User: Let's talk about which surface of a target a nanobody covers, and what makes it cover that surface better. The target is a ribosomal protein S18 acetylase RimI-like enzyme from Maritalea, perhaps only one domain of it.
Target sequence: MGIDIHIINHANMNLLDAVAPDVFDAPIHPQYLDAFCAQDGHFMAVAELDHLVVGQIRAILHFSPDEPPVLYIDNLGVAPTQKRKGIATSLFDATLKWGQAHGAQSYWVATELDNDEANGFYRSQALQGSQMIYYEGTFPAD
Starting nanobody: QVQLVESGGGLVQVGGSLRLSCVVSGSNIRLVDIGWYRQAPGKRREMVADILDDDTTFYAGSVKGRFTISRDNAKKTSYLQMNNVKPEDTGVYYCRLLLRLKYWGQGTQVTVSS

Computed backbone of the complex, before any changes:
Amino acid sequence: MGIDIHIINHANMNLLDAVAPDVFDAPIHPQYLDAFCAQDGHFMAVAELDHLVVGQIRAILHFSPDEPPVLYIDNLGVAPTQKRKGIATSLFDATLKWGQAHGAQSYWVATELDNDEANGFYRSQALQGSQMIYYEGTFPAD
Amino acid sequence: QVQLVESGGGLVQVGGSLRLSCVVSGSNIRLVDIGWYRQAPGKRREMVADILDDDTTFYAGSVKGRFTISRDNAKKTSYLQMNNVKPEDTGVYYCRLLLRLKYWGQGTQVTVSS
């Protein structure tokens, strides 16, 4: 039984009708999925086993006027029942290949300091972490 | 400094009703997408209901028709109205603000007794 990697677009986004638990952090909402697939520079790949999505990764290609393009790796999730089968590595490799093919010169990903599993995975990809302060806010409602 | 505080949990009889509240605090933070989750002992935390910034709502199949999510933006508060409760509704109920960082409350216990 093989794991298939699919790059998600408008033509195949119905693959996301069947997703294993804990692959995504929150429910997929159709209007958000449509908006994601409509945006240039947004990438999603999924790992599919027997018509069930068991892993996902997504990334954004960032352009700047004074720096080379950078690939931001936004999220990576694999079903707990499918871990340690190389799915995360396969998704990560596909994402880096896509980013490089689209002009990215570097990439980055962030995770919480106490997320041992995520930090373990990224260290296994030979990445070194640095601490940063993260700030966020919300726009006023209309 | 973003904090979410759930309240309103407690003991409720089968077929009864309970209203949970989630108050969000923090400078420059308002209710956007906010959701309710629950966790029974020995089980995974599961989604119960979600309300988007445009007031679109989503419900888990197990609670659809019995629970109603709402919010009061002026009070920065989300509500989960639980009607016709069942034993399987027993668990710790958490609210979650759906931003890039994942903010959770401490949870409020709901226990359904027969």
What does the binder sit on?

Expert: It sits mostly on loops, with part of a helix and a strand. Everything here, poses and outcomes alike, is a computational prediction, not an assay result.

In the starting model, the nanobody's CDR1 runs along the target's 137–141 stretch, where Asn28 and Arg30 hydrogen-bond with Thr138. CDR2 covers the target's His29 and its neighbors: Asp50 hydrogen-bonds to His29, while Leu52 and Phe58 pack there. CDR3 brings positive charge to acidic residues: Lys102 pairs with the target's Asp25 and Arg100 with its Asp74. Tyr103 hydrogen-bonds to the target's Glu136. This model is the first reference.

User: Take Leu52Pro, in CDR2. Would that variant outcompete the reference for the target?

Expert: No, it would plausibly lose, and by a wide predicted margin. Leu52 packs on the target's His29 and Tyr32. The variant has no trustworthy modelled pose, so proline's own contacts are unknown. A likely reason is that the smaller proline gives up greasy surface. The reference stays as it was.

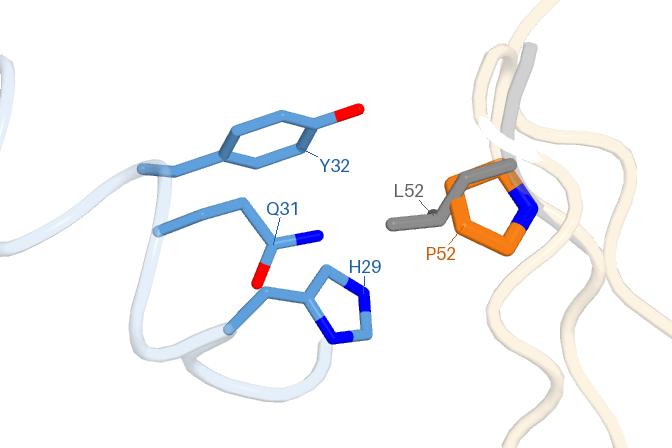
Leu52Pro beside the target's His29, Gln31 and Tyr32, laid onto the earlier pose, with the old side chain gray, the new one orange and target residues blue. The close-ups each come from a single predicted structure, whose polar contacts are dashed; the description keeps to bonds found in a majority of the models.

User: Does Asp50Trp + Arg100His, one swap in CDR2 and one in CDR3, improve complementarity at the interface?

Expert: No, binding is predicted to worsen greatly. Asp50 gives up its hydrogen bond to the target's His29. Arg100 has more to lose: hydrogen bonds to the target's Tyr72 and to the backbone of Asp74, a salt bridge with Asp74, and packing on Tyr134. The model can't place the variant reliably, and the pair can't show which swap does the harm. Neither is kept.

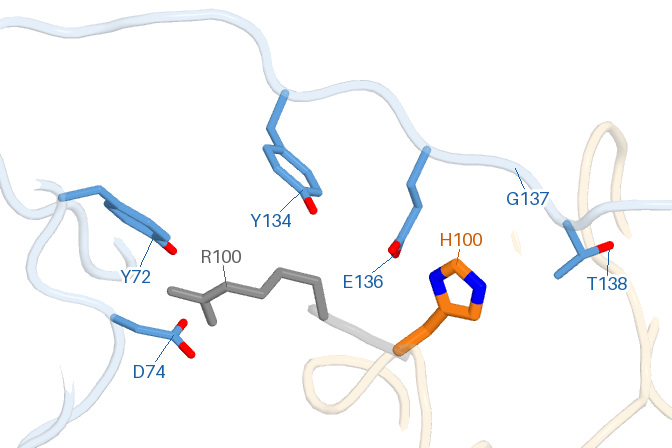
Arg100His from the double swap, laid onto the earlier pose near the target's Tyr72, Asp74, Tyr134, Glu136, Gly137 and Thr138.

User: Could Arg100His alone cost the binder some of its grip?

Expert: Yes, the grip is expected to loosen badly. This isolates the CDR3 position: with Asp50 intact, losing Arg100 is enough. Histidine is shorter and mostly uncharged at neutral pH, so it probably can't replace arginine's charge pairing with the target's Asp74. Its actual contacts remain unknown, for want of a dependable pose. Arg100 stays in the reference.

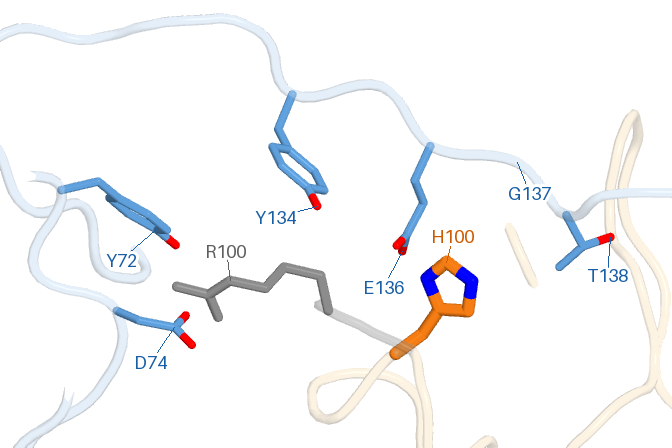
Arg100His alone, laid onto the earlier pose near the target's Tyr72, Asp74, Tyr134, Glu136, Gly137 and Thr138.

User: Determine whether binding rises after Leu52Pro + Arg100His.

Expert: No, it falls far in the prediction. Each swap also does so alone, and together they put at risk both the CDR2 packing on the target's His29 and Tyr32 and the CDR3 pairing with Asp74. With no reliable pose, their separate shares can't be measured. The reference is unchanged.

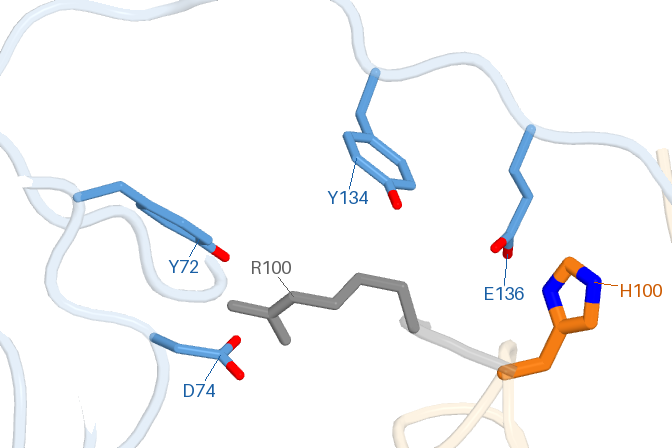
Arg100His from the swap with Leu52Pro, laid onto the earlier pose near the target's Tyr72, Asp74, Tyr134 and Glu136.

User: What does Arg96Lys + Arg100His, both in CDR3, do to affinity?

Expert: It lowers it, by a large predicted margin. Arg96's side chain hydrogen-bonds to the backbone of the target's Asp25, and lysine keeps the positive charge there. Arg100His is already damaging by itself, so this result says little about Arg96Lys. The new contacts can't be read with confidence, and both arginines remain.

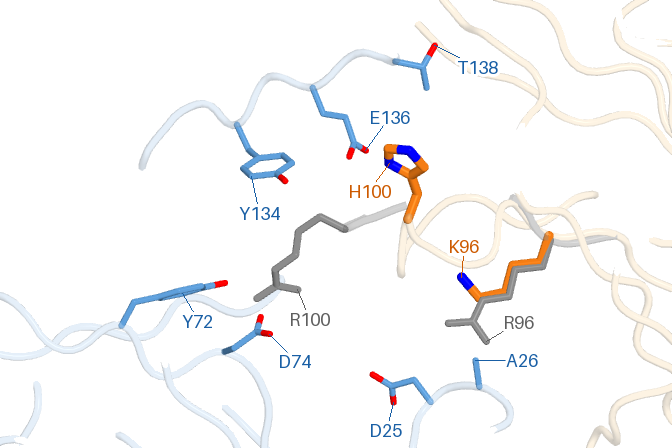
Arg96Lys and Arg100His, laid onto the earlier pose near the target's Asp25, Ala26, Tyr72, Asp74, Tyr134, Glu136 and Thr138.

User: Is the Leu101Asn variant, also in CDR3, a stronger binder than the reference?

Expert: No, it is predicted to be much weaker. Leu101 packs on the target's Tyr134 and Glu136. Asparagine is polar and smaller, so it probably makes a poorer partner for the tyrosine ring, though no convincing pose shows what it does instead. Leu101 is retained.

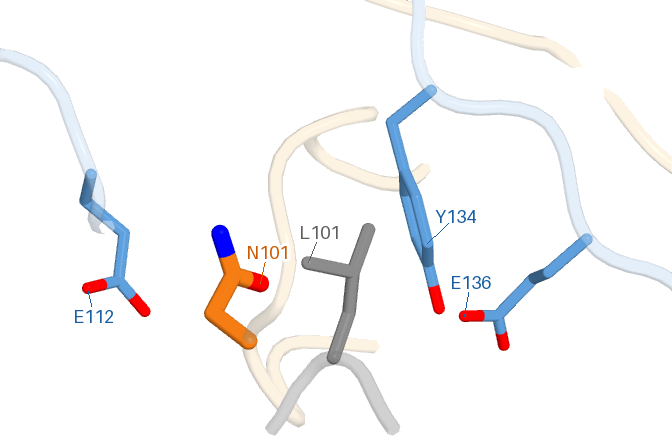
Leu101Asn near the target's Glu112, Tyr134 and Glu136.

User: Would the Asp50Trp + Arg96Lys variant outcompete the reference?

Expert: No, it would plausibly lose, again by a lot. The reference has two hydrogen bonds here, from Asp50 to the target's His29 and from Arg96 to the backbone of Asp25. The variant's pose is too uncertain to show whether either survives in some form, and the pair doesn't say which swap is at fault. Both are dropped.

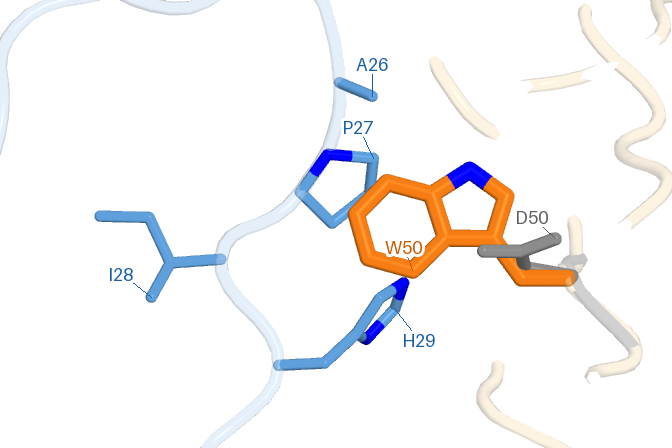
Asp50Trp from the swap with Arg96Lys, laid onto the earlier pose near the target's Ala26, Pro27, Ile28 and His29.

User: Does Asp50Trp on its own improve complementarity?

Expert: No, binding is predicted to worsen severely. So, with Leu52 beside it, tryptophan is harmful without any help from a second swap. It can't keep aspartate's charged contact with the target's His29, and its bulk may not fit in this setting. That is an inference, since the pose isn't dependable. Asp50 stays.

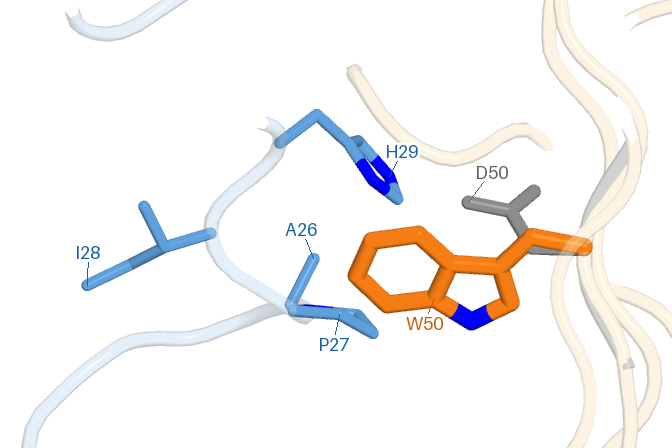
Asp50Trp alone, laid onto the earlier pose near the target's Ala26, Pro27, Ile28 and His29.

User: Could Lys102Val, in CDR3, cost the binder some of its grip?

Expert: Yes, the grip is expected to loosen greatly. Lys102 packs on the target's Asp25 and forms a salt bridge with it. Valine has no charge to offer that aspartate, which probably accounts for the loss, although its modelled position isn't reliable. Lys102 remains in the reference.

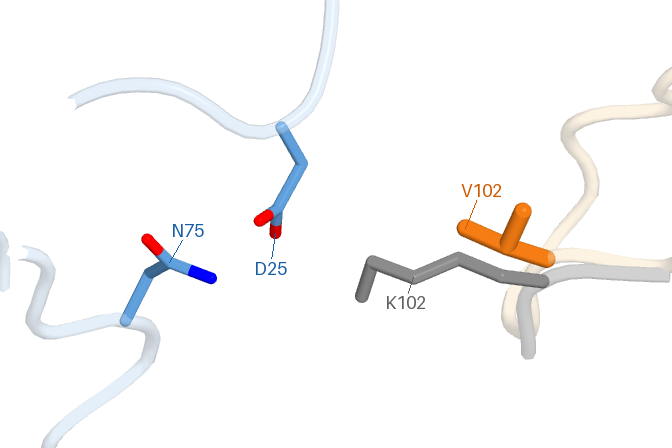
Lys102Val, laid onto the earlier pose near the target's Asp25 and Asn75.

User: Determine whether binding rises after Asp50Trp + Leu52Pro, both in CDR2.

Expert: Yes, it is predicted to rise. Trp50 now packs on the target's Ala26 and Pro27, while Pro52 keeps contact with His29 but loses Tyr32. Elsewhere, the binder's Asp54 and Tyr37 gain hydrogen bonds to the target's His29 and the backbone of Asp25, and Asp33 loses its contacts with Tyr32. Each swap fails alone, so the benefit belongs to the pair; perhaps the smaller proline makes room for the large ring. Both are carried forward in a new reference.

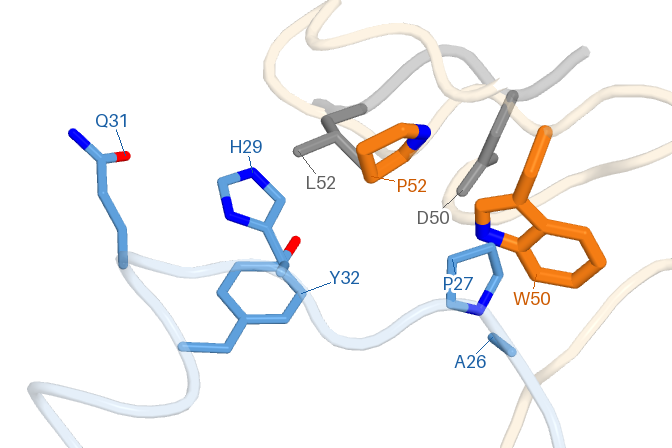
Asp50Trp and Leu52Pro near the target's Ala26, Pro27, His29, Gln31 and Tyr32.

User: What does Arg100His do to affinity in this new reference?

Expert: It lowers it, by a large predicted margin. Here Arg100 hydrogen-bonds to the target's Tyr72 and to the backbone of Ala110, and packs on Tyr134. Histidine's shorter reach probably serves this site poorly, as it did before the CDR2 change, but there is still no firm pose to confirm it. Arg100 is kept.

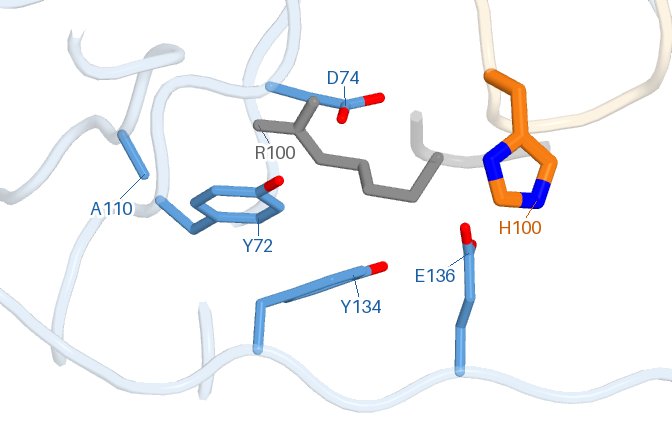
Arg100His in the new reference, laid onto the earlier pose near the target's Tyr72, Asp74, Ala110, Tyr134 and Glu136.

User: Is the Arg96Lys + Leu99Tyr variant, with both swaps in CDR3, a stronger binder?

Expert: No, it is predicted to be weaker. Lys96 keeps the hydrogen bond to the backbone of the target's Asp25 but loses Arg96's salt bridge. Tyr99 keeps Leu99's packing on Glu136 and Thr138, and adds contacts with Gly137. Meanwhile, Val32 loses its packing on Thr138, and Arg100 its backbone hydrogen bond to Glu136. Those losses may outweigh the gains, but the swaps can't be separated. Neither is adopted.

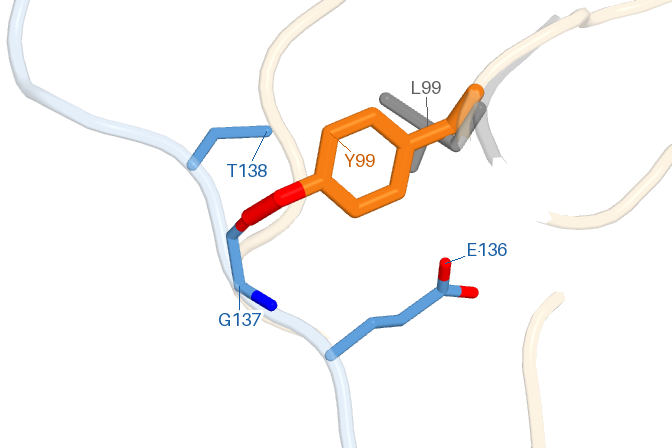
Leu99Tyr near the target's Glu136, Gly137 and Thr138.

User: Would Phe58Trp + Leu98His, in CDR2 and CDR3, outcompete the reference?

Expert: Plausibly not; the predictions have them evenly matched. Phe58 packs on the target's Pro27, Ile28 and His29, whereas Trp58 touches only Pro27. Leu98 packs on Asp25, and His98 makes just marginal contact with Asp25 and Ala26. Asp33 regains a hydrogen bond to Tyr32, while Arg96 loses its salt bridge with Asp25. Gains and losses may roughly cancel. The reference stands.

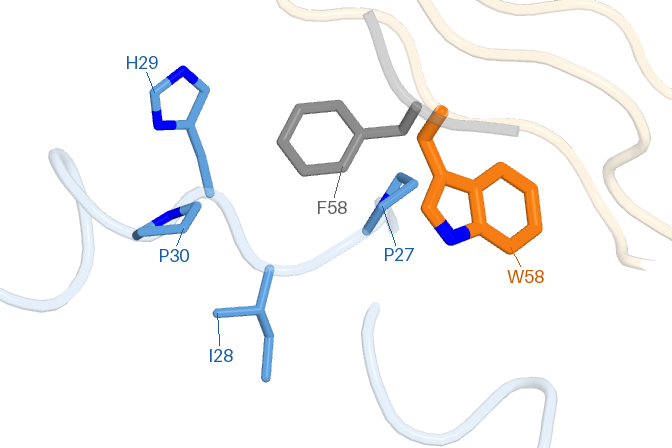
Phe58Trp near the target's Pro27, Ile28, His29 and Pro30.

User: Does Asp33Gln + Pro52Thr, in CDR1 and CDR2, improve complementarity?

Expert: Yes, binding is predicted to improve. The contacts don't explain why: Gln33 only grazes the target's Ala26 and Tyr32, much as Asp33 grazed Tyr32, and Thr52 packs on His29 just as Pro52 did. Tyr37 even loses its hydrogen bond to the backbone of Asp25. Credit can't be divided between the two, and both enter the new reference.

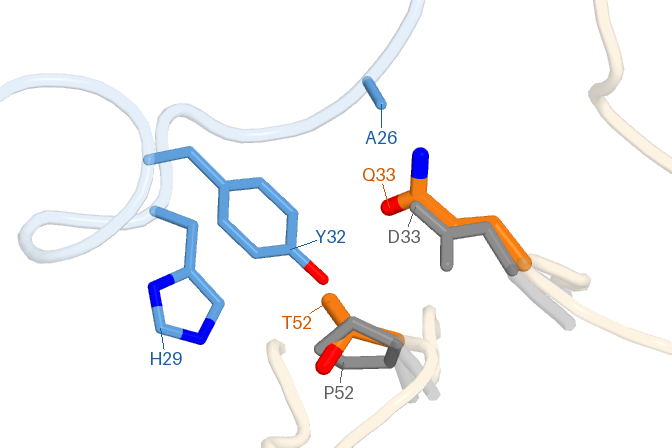
Asp33Gln and Pro52Thr near the target's Ala26, His29 and Tyr32.

User: Could Trp50Leu + Tyr103Asn, in CDR2 and CDR3, cost the binder some of its grip?

Expert: Yes, the grip is expected to loosen severely. Trp50 packs on the target's Ala26 and Pro27, and Tyr103 both packs on Glu136 and hydrogen-bonds to it. Both replacements are smaller and lack an aromatic ring, which may weaken that packing. No pose is solid enough to apportion the damage. Trp50 and Tyr103 stay.

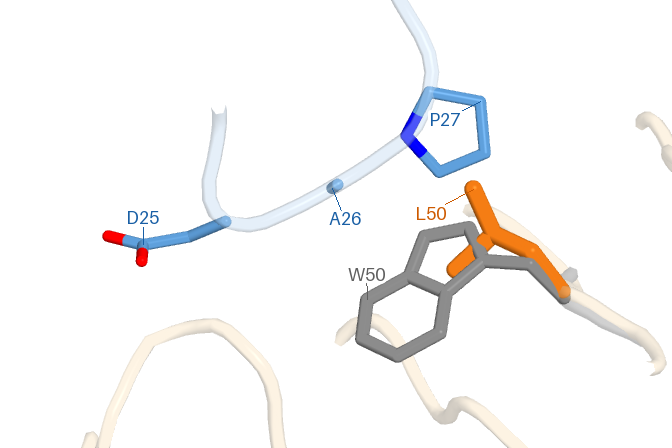
Trp50Leu, laid onto the earlier pose near the target's Asp25, Ala26 and Pro27.

User: Determine whether binding rises after Arg96Lys alone.

Expert: Yes, it is predicted to rise. Lys96 keeps the side-chain hydrogen bond to the backbone of the target's Asp25, but Arg96's salt bridge with that residue is no longer seen. The listed contacts therefore don't explain the gain. Lysine is carried forward.

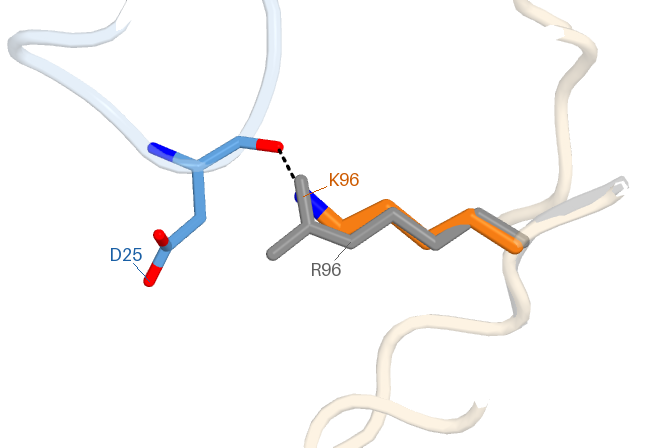
Arg96Lys near the target's Asp25.

User: Which design is best overall, and what does this target want from a binder?

Expert: The best is this last one, which carries Asp33Gln, Asp50Trp, Leu52Thr and Arg96Lys relative to the start. It is predicted to be far better than the starting nanobody, with moderate confidence in its interface.
Final nanobody: QVQLVESGGGLVQVGGSLRLSCVVSGSNIRLVQIGWYRQAPGKRREMVAWITDDDTTFYAGSVKGRFTISRDNAKKTSYLQMNNVKPEDTGVYYCKLLLRLKYWGQGTQVTVSS

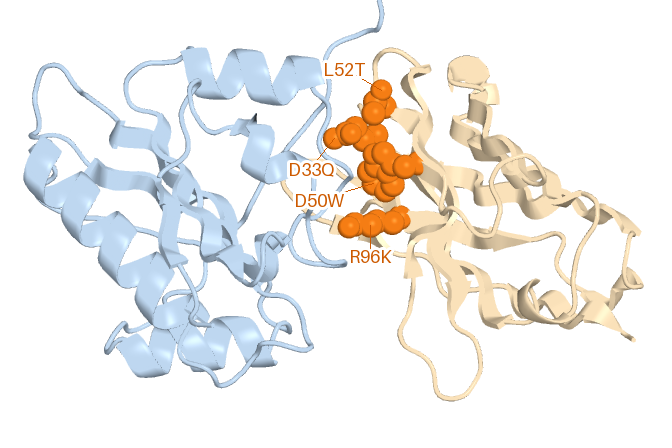
The whole final complex, with the target pale blue, the binder pale orange and the changed side chains as orange spheres.

The predictions favor positive charge in CDR3. Keep Arg100 for the target's Tyr72, Asp74 and Tyr134; histidine fails there in both references where it is tried alone. Keep Lys102 opposite Asp25, not a neutral valine. Position 96 also suits a positive side chain, and lysine helps in the latest background, though its earlier pairings all lose.

Keep greasy Leu101 against Tyr134, and avoid polar asparagine. In CDR2, the predictions favor Trp50 over the target's Ala26 and Pro27, but only with a smaller residue than leucine at 52: proline, then threonine, works there. Gln33 arrives together with Thr52, so its own value is unproven. Tyr103 looks worth keeping for Glu136, and Leu99 looks safer than tyrosine, but both hints come from paired swaps.